The target was an HPt domain-containing protein from Alphaproteobacteria, and the sequence used may be a single domain of it. The binding site was a mostly helical surface, with a hydrophobic middle bordered by acidic and other polar side chains. All structures and outcomes described here were computed, and none was measured in an experiment.

Target sequence: MIDWERVAELRSEIGADGFAEVVELFLDEVEAVVMAMGQKPGKLEDEMHFLKGSALNLGFRDFGAQCQKGEKLAAAGQASEVNLAEILNCYGASKEQFMTRLEEFTTAA

Starting binder: NPKEELRRLLLSILREAMRLFRDYPSPEDIKKIFDYTKSIFEELIKETGSDLAKRYLKVLEDFYKDQ

Folding the sequences together gives this model.
């Protein structure tokens, strides 16, 4: 579900002091799109593209894969076939797992 | 605290870049946004000598590759 090697790489790049704020920034912007996705006609491909790129950067591997699938469907004129509920559920499960283990990293020090 | 103020500035620049990538998703606009934002980080690196600014530039570069 989570690419923990990517998460560790991101934390190393930012440094421990800034990592939580960058994660919060990424999640705030991702959630704004997830909560509004599919509401604007003709925008779903762009929404899926942004979510995919953001997900891969954070290490949300399974969520990113779901967004890539959604992007491909929307690009093929099949936006109505994108399972938005499944994508939202995958995000929620991914965030829960990420935040649980992230807390273990920050408290272990 | 100058280091904390720089970190907040870098974070706000990164947030704005992400919002622009969201709002202007054409490949041409994404490249313009990246080039402009990168130039801001590079100027901050020059003015401050800060490793922190270099680290946030790397974050921006990685994010751009995923867009």
């Amino acid at each position: 579900m989570i690419d923990w090697e990517r998460v560790a790489e991101l934390r190393s790049e930012i440094g421990a002091d800034g990592f939580a704020e960058v994660v919060e920034l990424f999640l705030d912007e991702v959630e704004a799109v997830v909560m509004a996705m599919g509401q604007k006609p003709g925008k779903l491909e762009d929404e899926m593209h942004f979510l995919k790129g953001s997900a891969l950067n954070l290490g949300f591997r399974d969520f990113g894969a779901q967004c890539q699938k959604g992007e491909k469907l929307a690009a093929a004129g099949q936006a109505s076939e994108v399972n938005l509920a499944e994508i939202l559920n995958c995000y929620g499960a991914s965030k829960e797992q990420f935040m649980t283990r992230l807390e273990e990293f920050t408290t272990a020090a | 605290n100058p280091k904390e103020e720089l970190r907040r500035l870098l974070l706000s620049i990164l947030r704005e870049a992400m919002r622009l990538f969201r709002d202007y998703p054409s490949p041409e606009d994404i490249k313009k946004i990246f080039d402009y934002t990168k130039s801001i980080f590079e100027e901050l690196i020059k003015e401050t000598g800060s490793d922190l600014a270099k680290r946030y530039l790397k974050v921006l570069e990685d994010f751009y590759k995923d867009q």

The binder, a 67-residue minibinder, faced the target with its first and third helices. Each variant was compared with the best design so far, called the parent, and replaced it only if predicted to be better. Changes always refer to binder residues.

The first variant, Q67N, shortened the last residue of the chain, which made a backbone hydrogen bond with the target's H49. The result was a predicted loss. Asparagine kept that bond, so the contacts offered no clear explanation.

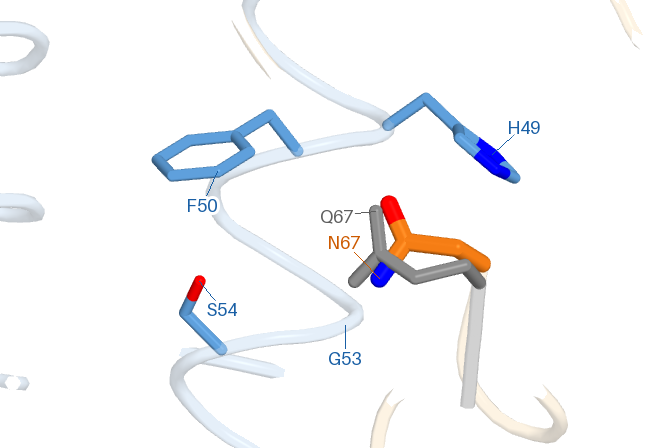
Q67N beside the target's H49, F50, G53 and S54, with the old side chain gray, the new one orange and target residues blue. The close-ups each come from a single predicted structure, whose polar contacts are dashed; a bond that most other predictions lack is treated as absent in the text.

R55L replaced an arginine of helix 3 that lay against the target's E13. This variant was expected to be a weaker binder. Leucine touched both E13 and I14 of the target, while the binder's V59 lost I14. A positive charge probably suited this acidic edge better than a purely hydrophobic group.

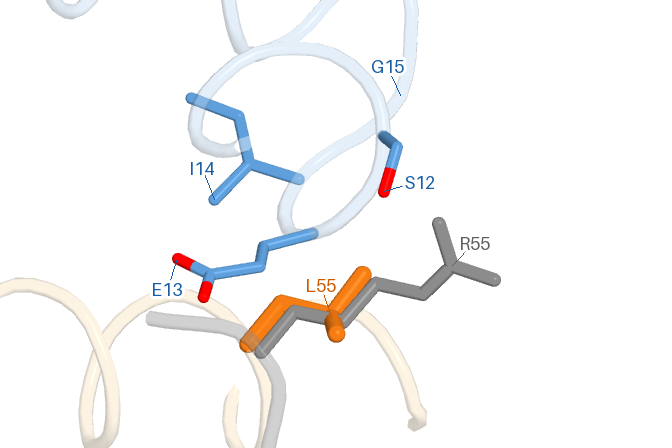
R55L with the target's S12, E13, I14 and G15.

R15A+F63Y altered both contact helices. R15, in helix 1, touched the target's L25 and formed salt bridges with D28 and E29, while F63, in helix 3, rested on the target's F26, S54 and N57. The pair gave a predicted loss. Tyrosine kept the ring contacts and added a hydrogen bond to S54, but alanine retained only L25, and the binder's D62 lost its salt bridge to the target's R6. The missing charge pairs may have outweighed the new bond.

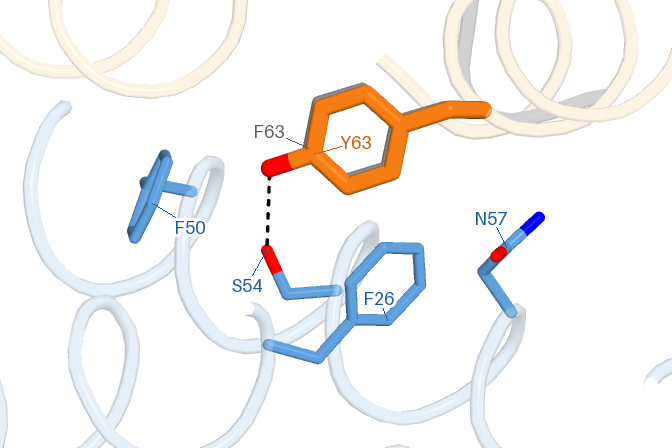
F63Y with the target's F26, F50, S54 and N57.

Y56F+D66Y changed two positions in helix 3. Y56 lay on the target's I14 and V22, and D66 touched the target's G53 and hydrogen-bonded to N57. A predicted gain followed, making this variant the parent. F56 held the same hydrophobic partners without a hydroxyl, while Y66 gave up the hydrogen bonds and spread across the target's R6, G53, L56 and N57. Glycine leaves room for a ring to lie close to a helix, which may have helped, although neither change was tested alone.

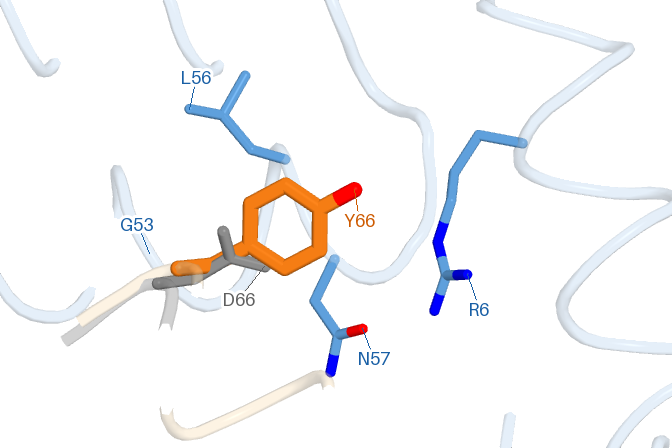
D66Y with the target's R6, G53, L56 and N57.

R15Q+Y66L replaced the arginine paired with the target's E29 and the tyrosine just introduced over R6, G53, L56 and N57. The variant was expected to bind more weakly. Glutamine still touched L25 but offered E29 a neutral hydrogen bond in place of a salt bridge, and leucine fell short of R6. Either the lost charge or the shorter reach could have been responsible.

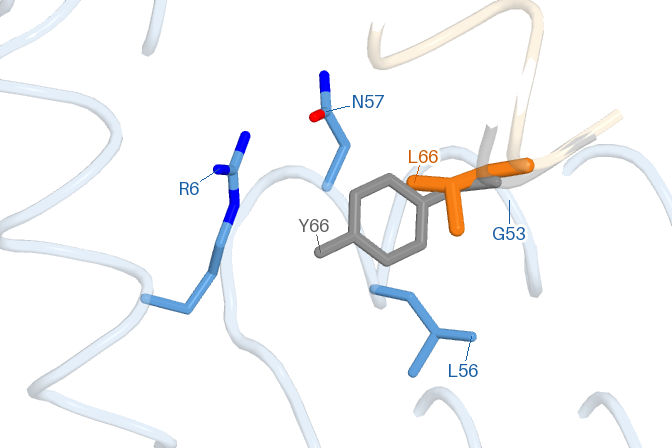
Y66L with the target's R6, G53, L56 and N57.

In L11Y+P25Y, tyrosines replaced a helix 1 leucine that sat against the target's E21 and V22 and a loop proline that touched the target's D46. The predicted loss was large. Y25 kept D46, but Y11 lost V22, and the binder's F56 lost the target's I14. The bulky ring may have fitted poorly at position 11, and removing proline may also have loosened the loop.

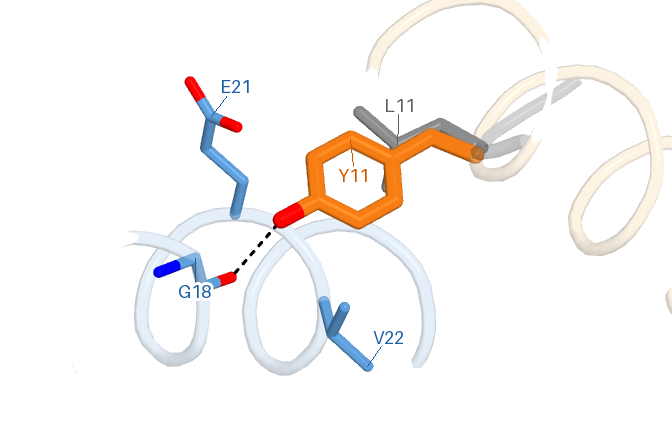
L11Y with the target's G18, E21 and V22.

I30L+R55K made two conservative changes. I30, in helix 2, only grazed the target's H49, whereas R55 lay along the target's E13 and I14. Predicted binding was essentially unchanged, and the parent stayed. L30 remained marginal, and K55 kept I14 but not E13. Lysine preserves a long, positively charged side chain, which may explain why it was tolerated where leucine had not been.

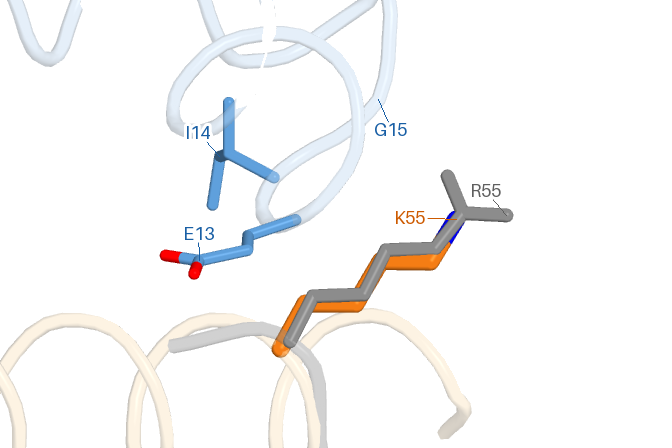
R55K with the target's E13, I14 and G15.

R7K exchanged another basic residue, this one early in helix 1, where it touched the target's E21 and formed a salt bridge with it. The variant was expected to be a stronger binder and became the parent. Lysine kept both interactions and added a hydrogen bond to the backbone of D17, in a target loop. The binder's R55 also gained hydrogen bonds to the backbone of the target's S12 and E13. Lysine's compact charged tip probably fitted beside the loop better than arginine's broad one.

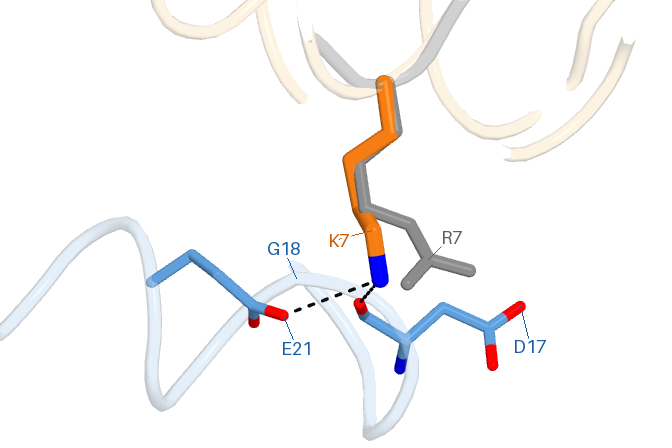
R7K with the target's D17, G18 and E21.

R15E reversed the charge of the arginine that touched the target's L25 and bridged to D28 and E29. This brought a predicted loss. Glutamate still reached L25, but the salt bridges were gone and its negative charge sat close to E29. As a lone change, it supported the inference that this acidic patch favors a positive partner.

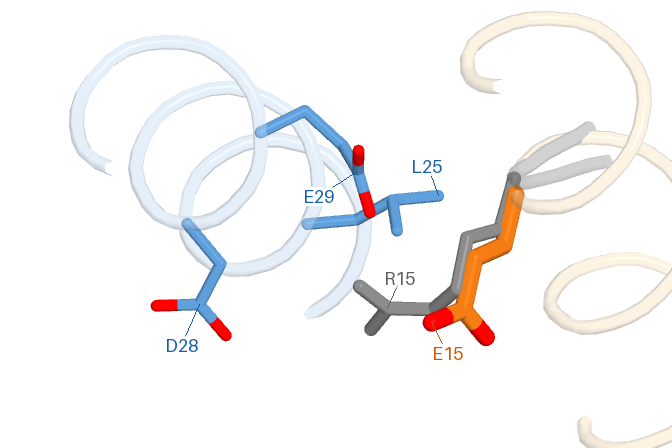
R15E with the target's L25, D28 and E29.

D62S+F63Y altered neighbors in helix 3. D62 formed a salt bridge with the target's R6 but lay near the like charge of E13, and F63 touched the target's S54 and N57. The combination was a predicted gain and was carried forward. Serine traded both charge interactions for a hydrogen bond to E13, and tyrosine reached the target's F26 and hydrogen-bonded to S54. Hydrophobic contact also grew, with the binder's L14 meeting the target's V22 and F26, and the binder's V59 meeting L10. Relief of repulsion and a better anchored ring may both have contributed. The result also hinted that R15A had caused the earlier loss involving F63Y.

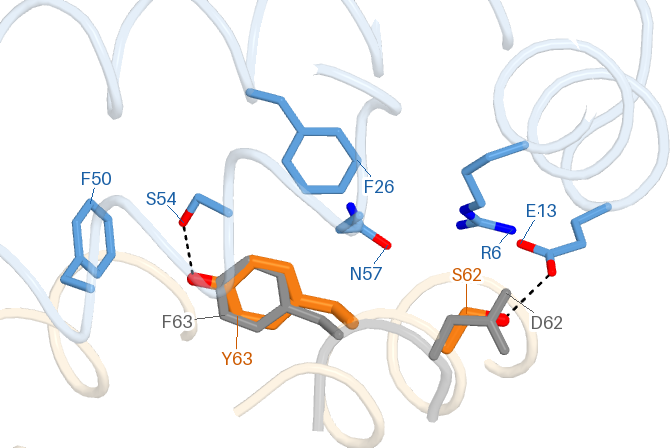
D62S+F63Y with the target's R6, E13, F26, F50, S54 and N57.

L14M changed a helix 1 leucine resting on the target's V22, L25 and F26. The prediction showed neither gain nor loss, so leucine was retained. Methionine kept L25 and F26 but not V22, suggesting that a flexible hydrophobic side chain of similar size could serve here.

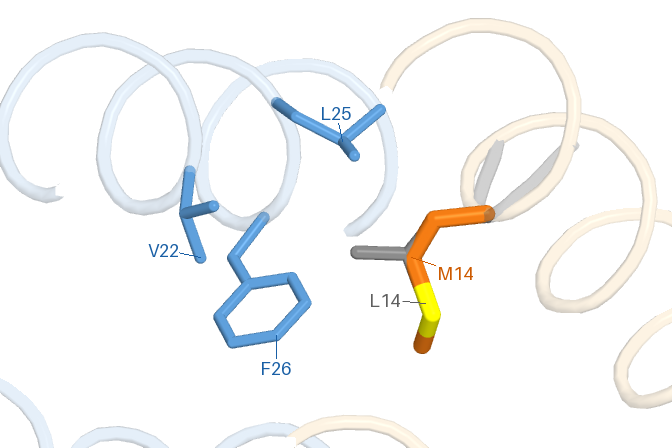
L14M with the target's V22, L25 and F26.

F21L+R55T came next. F21, in helix 1, only brushed the target's F50, while R55 lay along the target's E13 and I14 and hydrogen-bonded to the backbone of S12 and E13. The variant was expected to be a much weaker binder. L21 made no lasting target contact, and threonine kept only I14. Threonine was probably too short to reach the backbone, though losing the phenylalanine might also have disturbed the binder's own fold.

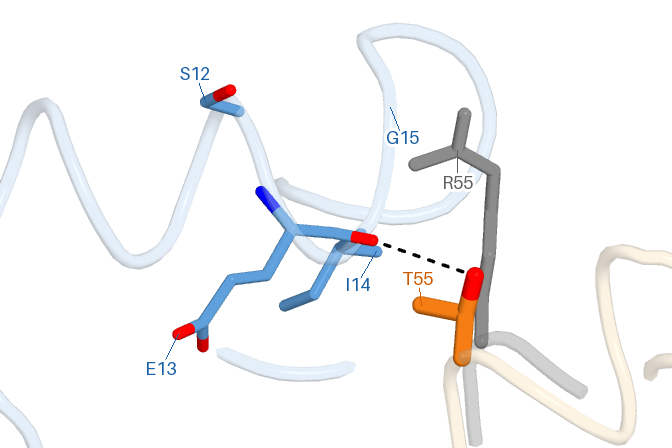
R55T with the target's S12, E13, I14 and G15.

L11Y+R22K altered two sites on helix 1. L11 touched the target's E21, V22 and L25, and R22 lay across the target's V33 and F50. A large predicted loss resulted. Lysine preserved its partners and even added a salt bridge to the target's E29. Tyrosine again missed V22, and the binder's L14 lost the target's V22 and F26. L11Y, shared with an earlier large loss, was the likelier cause, perhaps because its bulk displaced the helix.

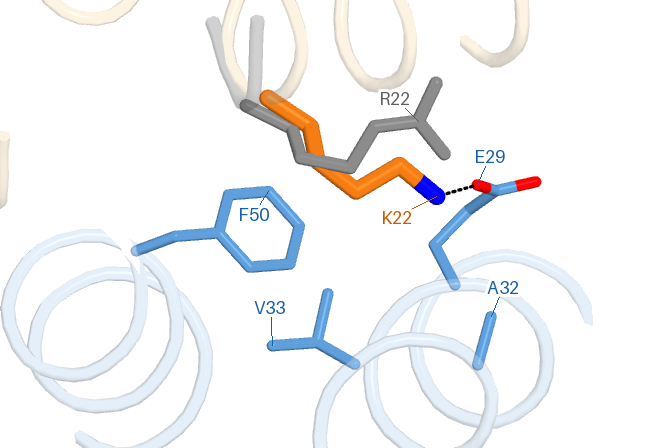
R22K with the target's E29, A32, V33 and F50.

L11A+R55T shortened the leucine on the target's E21, V22 and L25, along with the arginine bonded to the backbone of S12 and E13. Here too the predicted loss was large. Alanine scarcely reached L25, threonine held only I14, and the binder's K7 lost its bonds to the target's D17. The two effects could not be separated, but the variants at position 11 were consistent with a need for a medium-sized hydrophobic residue.

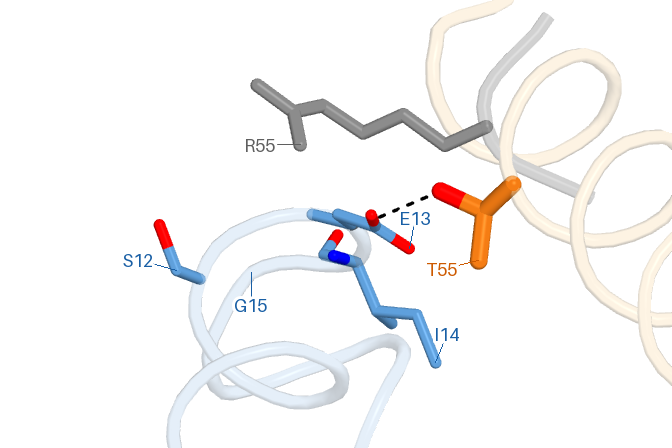
R55T with the target's S12, E13, I14 and G15.

R15E was then tried on the current parent, in which the arginine touched the target's L25 and E29 and bridged to D28 and E29. It was once more expected to be a weaker binder. Glutamate placed a like charge beside E29, and a new salt bridge from the binder's R22 to E29 apparently did not compensate.

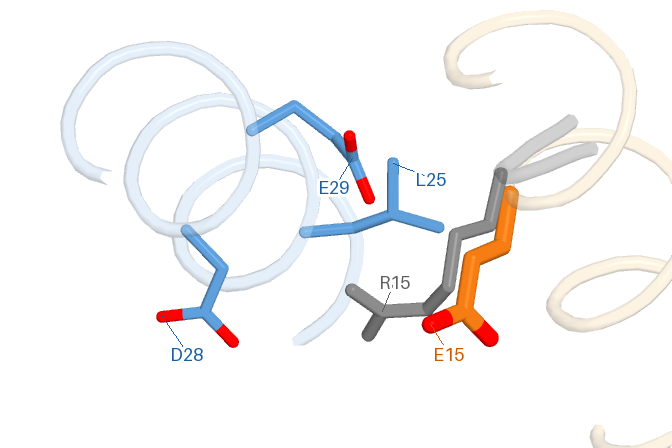
R15E with the target's L25, D28 and E29.

R22Y+F56M replaced the arginine over the target's V33 and F50 and the phenylalanine over its I14 and V22. The outcome was a predicted loss. Both new residues kept those partners, and tyrosine also reached the target's E47, although the binder's L14 lost V22 and its V59 lost F26. The contacts gave no firm reason, but removing a positive charge near the target's E29 may have played a part.

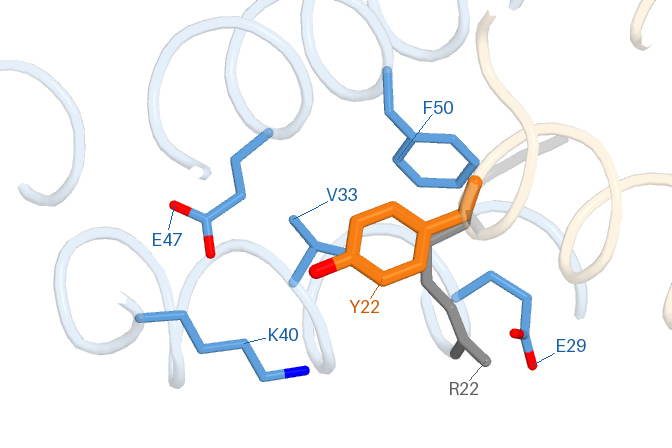
R22Y with the target's E29, V33, K40, E47 and F50.

In V59Y+Y66F, both changes fell in helix 3, where V59 nestled among the target's L10, I14 and F26, and Y66 covered its R6, G53, L56 and N57. This variant was expected to bind far more weakly. Y59 reached the target's V22 and hydrogen-bonded to N57 but lost F26, while F66 lost R6. The binder's L14 and F56 also lost the target's F26 and I14, respectively. A ring in place of valine may have crowded the center of the interface, and the missing hydroxyl at position 66 could have added to the cost.

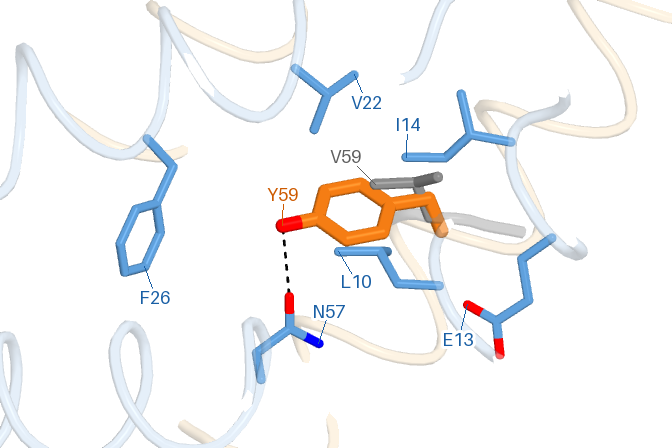
V59Y with the target's L10, E13, I14, V22, F26 and N57.

Y63K+Q67S changed the tyrosine that lay on the target's F26, S54 and N57 and hydrogen-bonded to S54, together with the terminal residue that bonded to H49. It produced a large predicted loss. Lysine only skimmed the surface the ring had covered, and serine lost the bond to H49. A charged, flexible chain was probably a poor substitute for a ring beside F26, though the earlier Q67N result suggested that the terminal change could also have mattered.

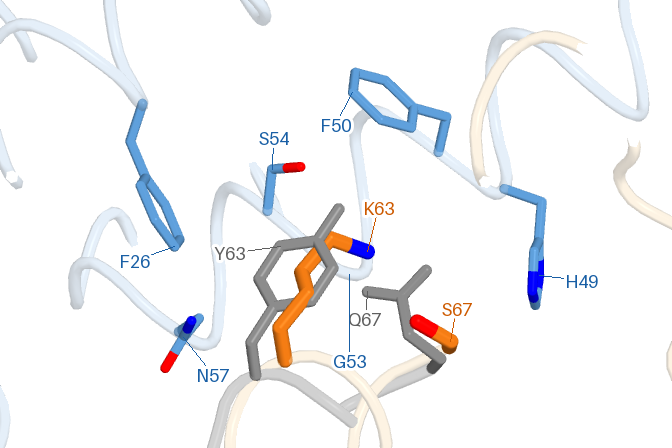
Y63K+Q67S with the target's F26, H49, F50, G53, S54 and N57.

The best design overall carried R7K+Y56F+D62S+F63Y+D66Y. It was expected to be a much stronger binder than the starting design, and its interface was modelled with confidence.

Final binder: NPKEELKRLLLSILREAMRLFRDYPSPEDIKKIFDYTKSIFEELIKETGSDLAKRFLKVLESYYKYQ

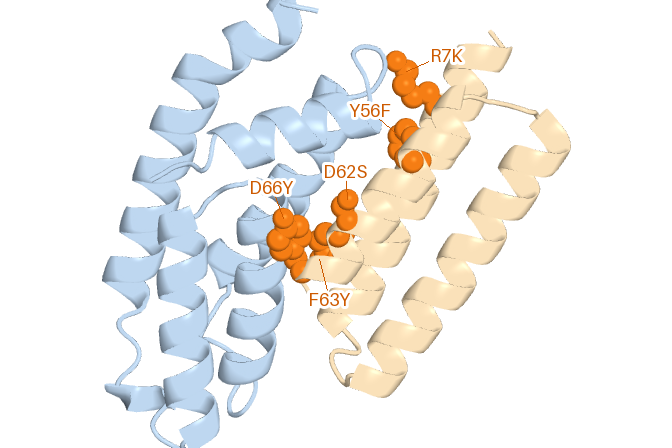
The final complex, with the target pale blue, the binder pale orange and the side chains that differ from the start shown as orange spheres.

For this target, the predictions favored a closely fitted hydrophobic center, with the binder's L11, L14, M18, F56 and V59 covering the target's L10, I14, V22, L25 and F26. Position 14 accepted methionine, but variants with tyrosine or alanine at 11, or tyrosine at 59, fared poorly. Near the end of helix 3, the favored designs had tyrosine at 63, bonded to the target's S54, tyrosine at 66, lying over its G53 and reaching R6, and glutamine at 67, beside its H49.

Around this center, the predictions favored positive side chains on the binder: lysine at 7 for the target's D17 and E21, arginine at 15 for D28 and E29, and a long basic residue at 55 beside E13. Arginine was retained at 22, over the target's V33 and F50, and a small neutral serine at 62 appeared to suit E13. They argued against acidic residues facing the target's carboxylates, against short or uncharged replacements at 15 and 55, and against lysine in place of the ring at 63, although several of these preferences rested on paired changes.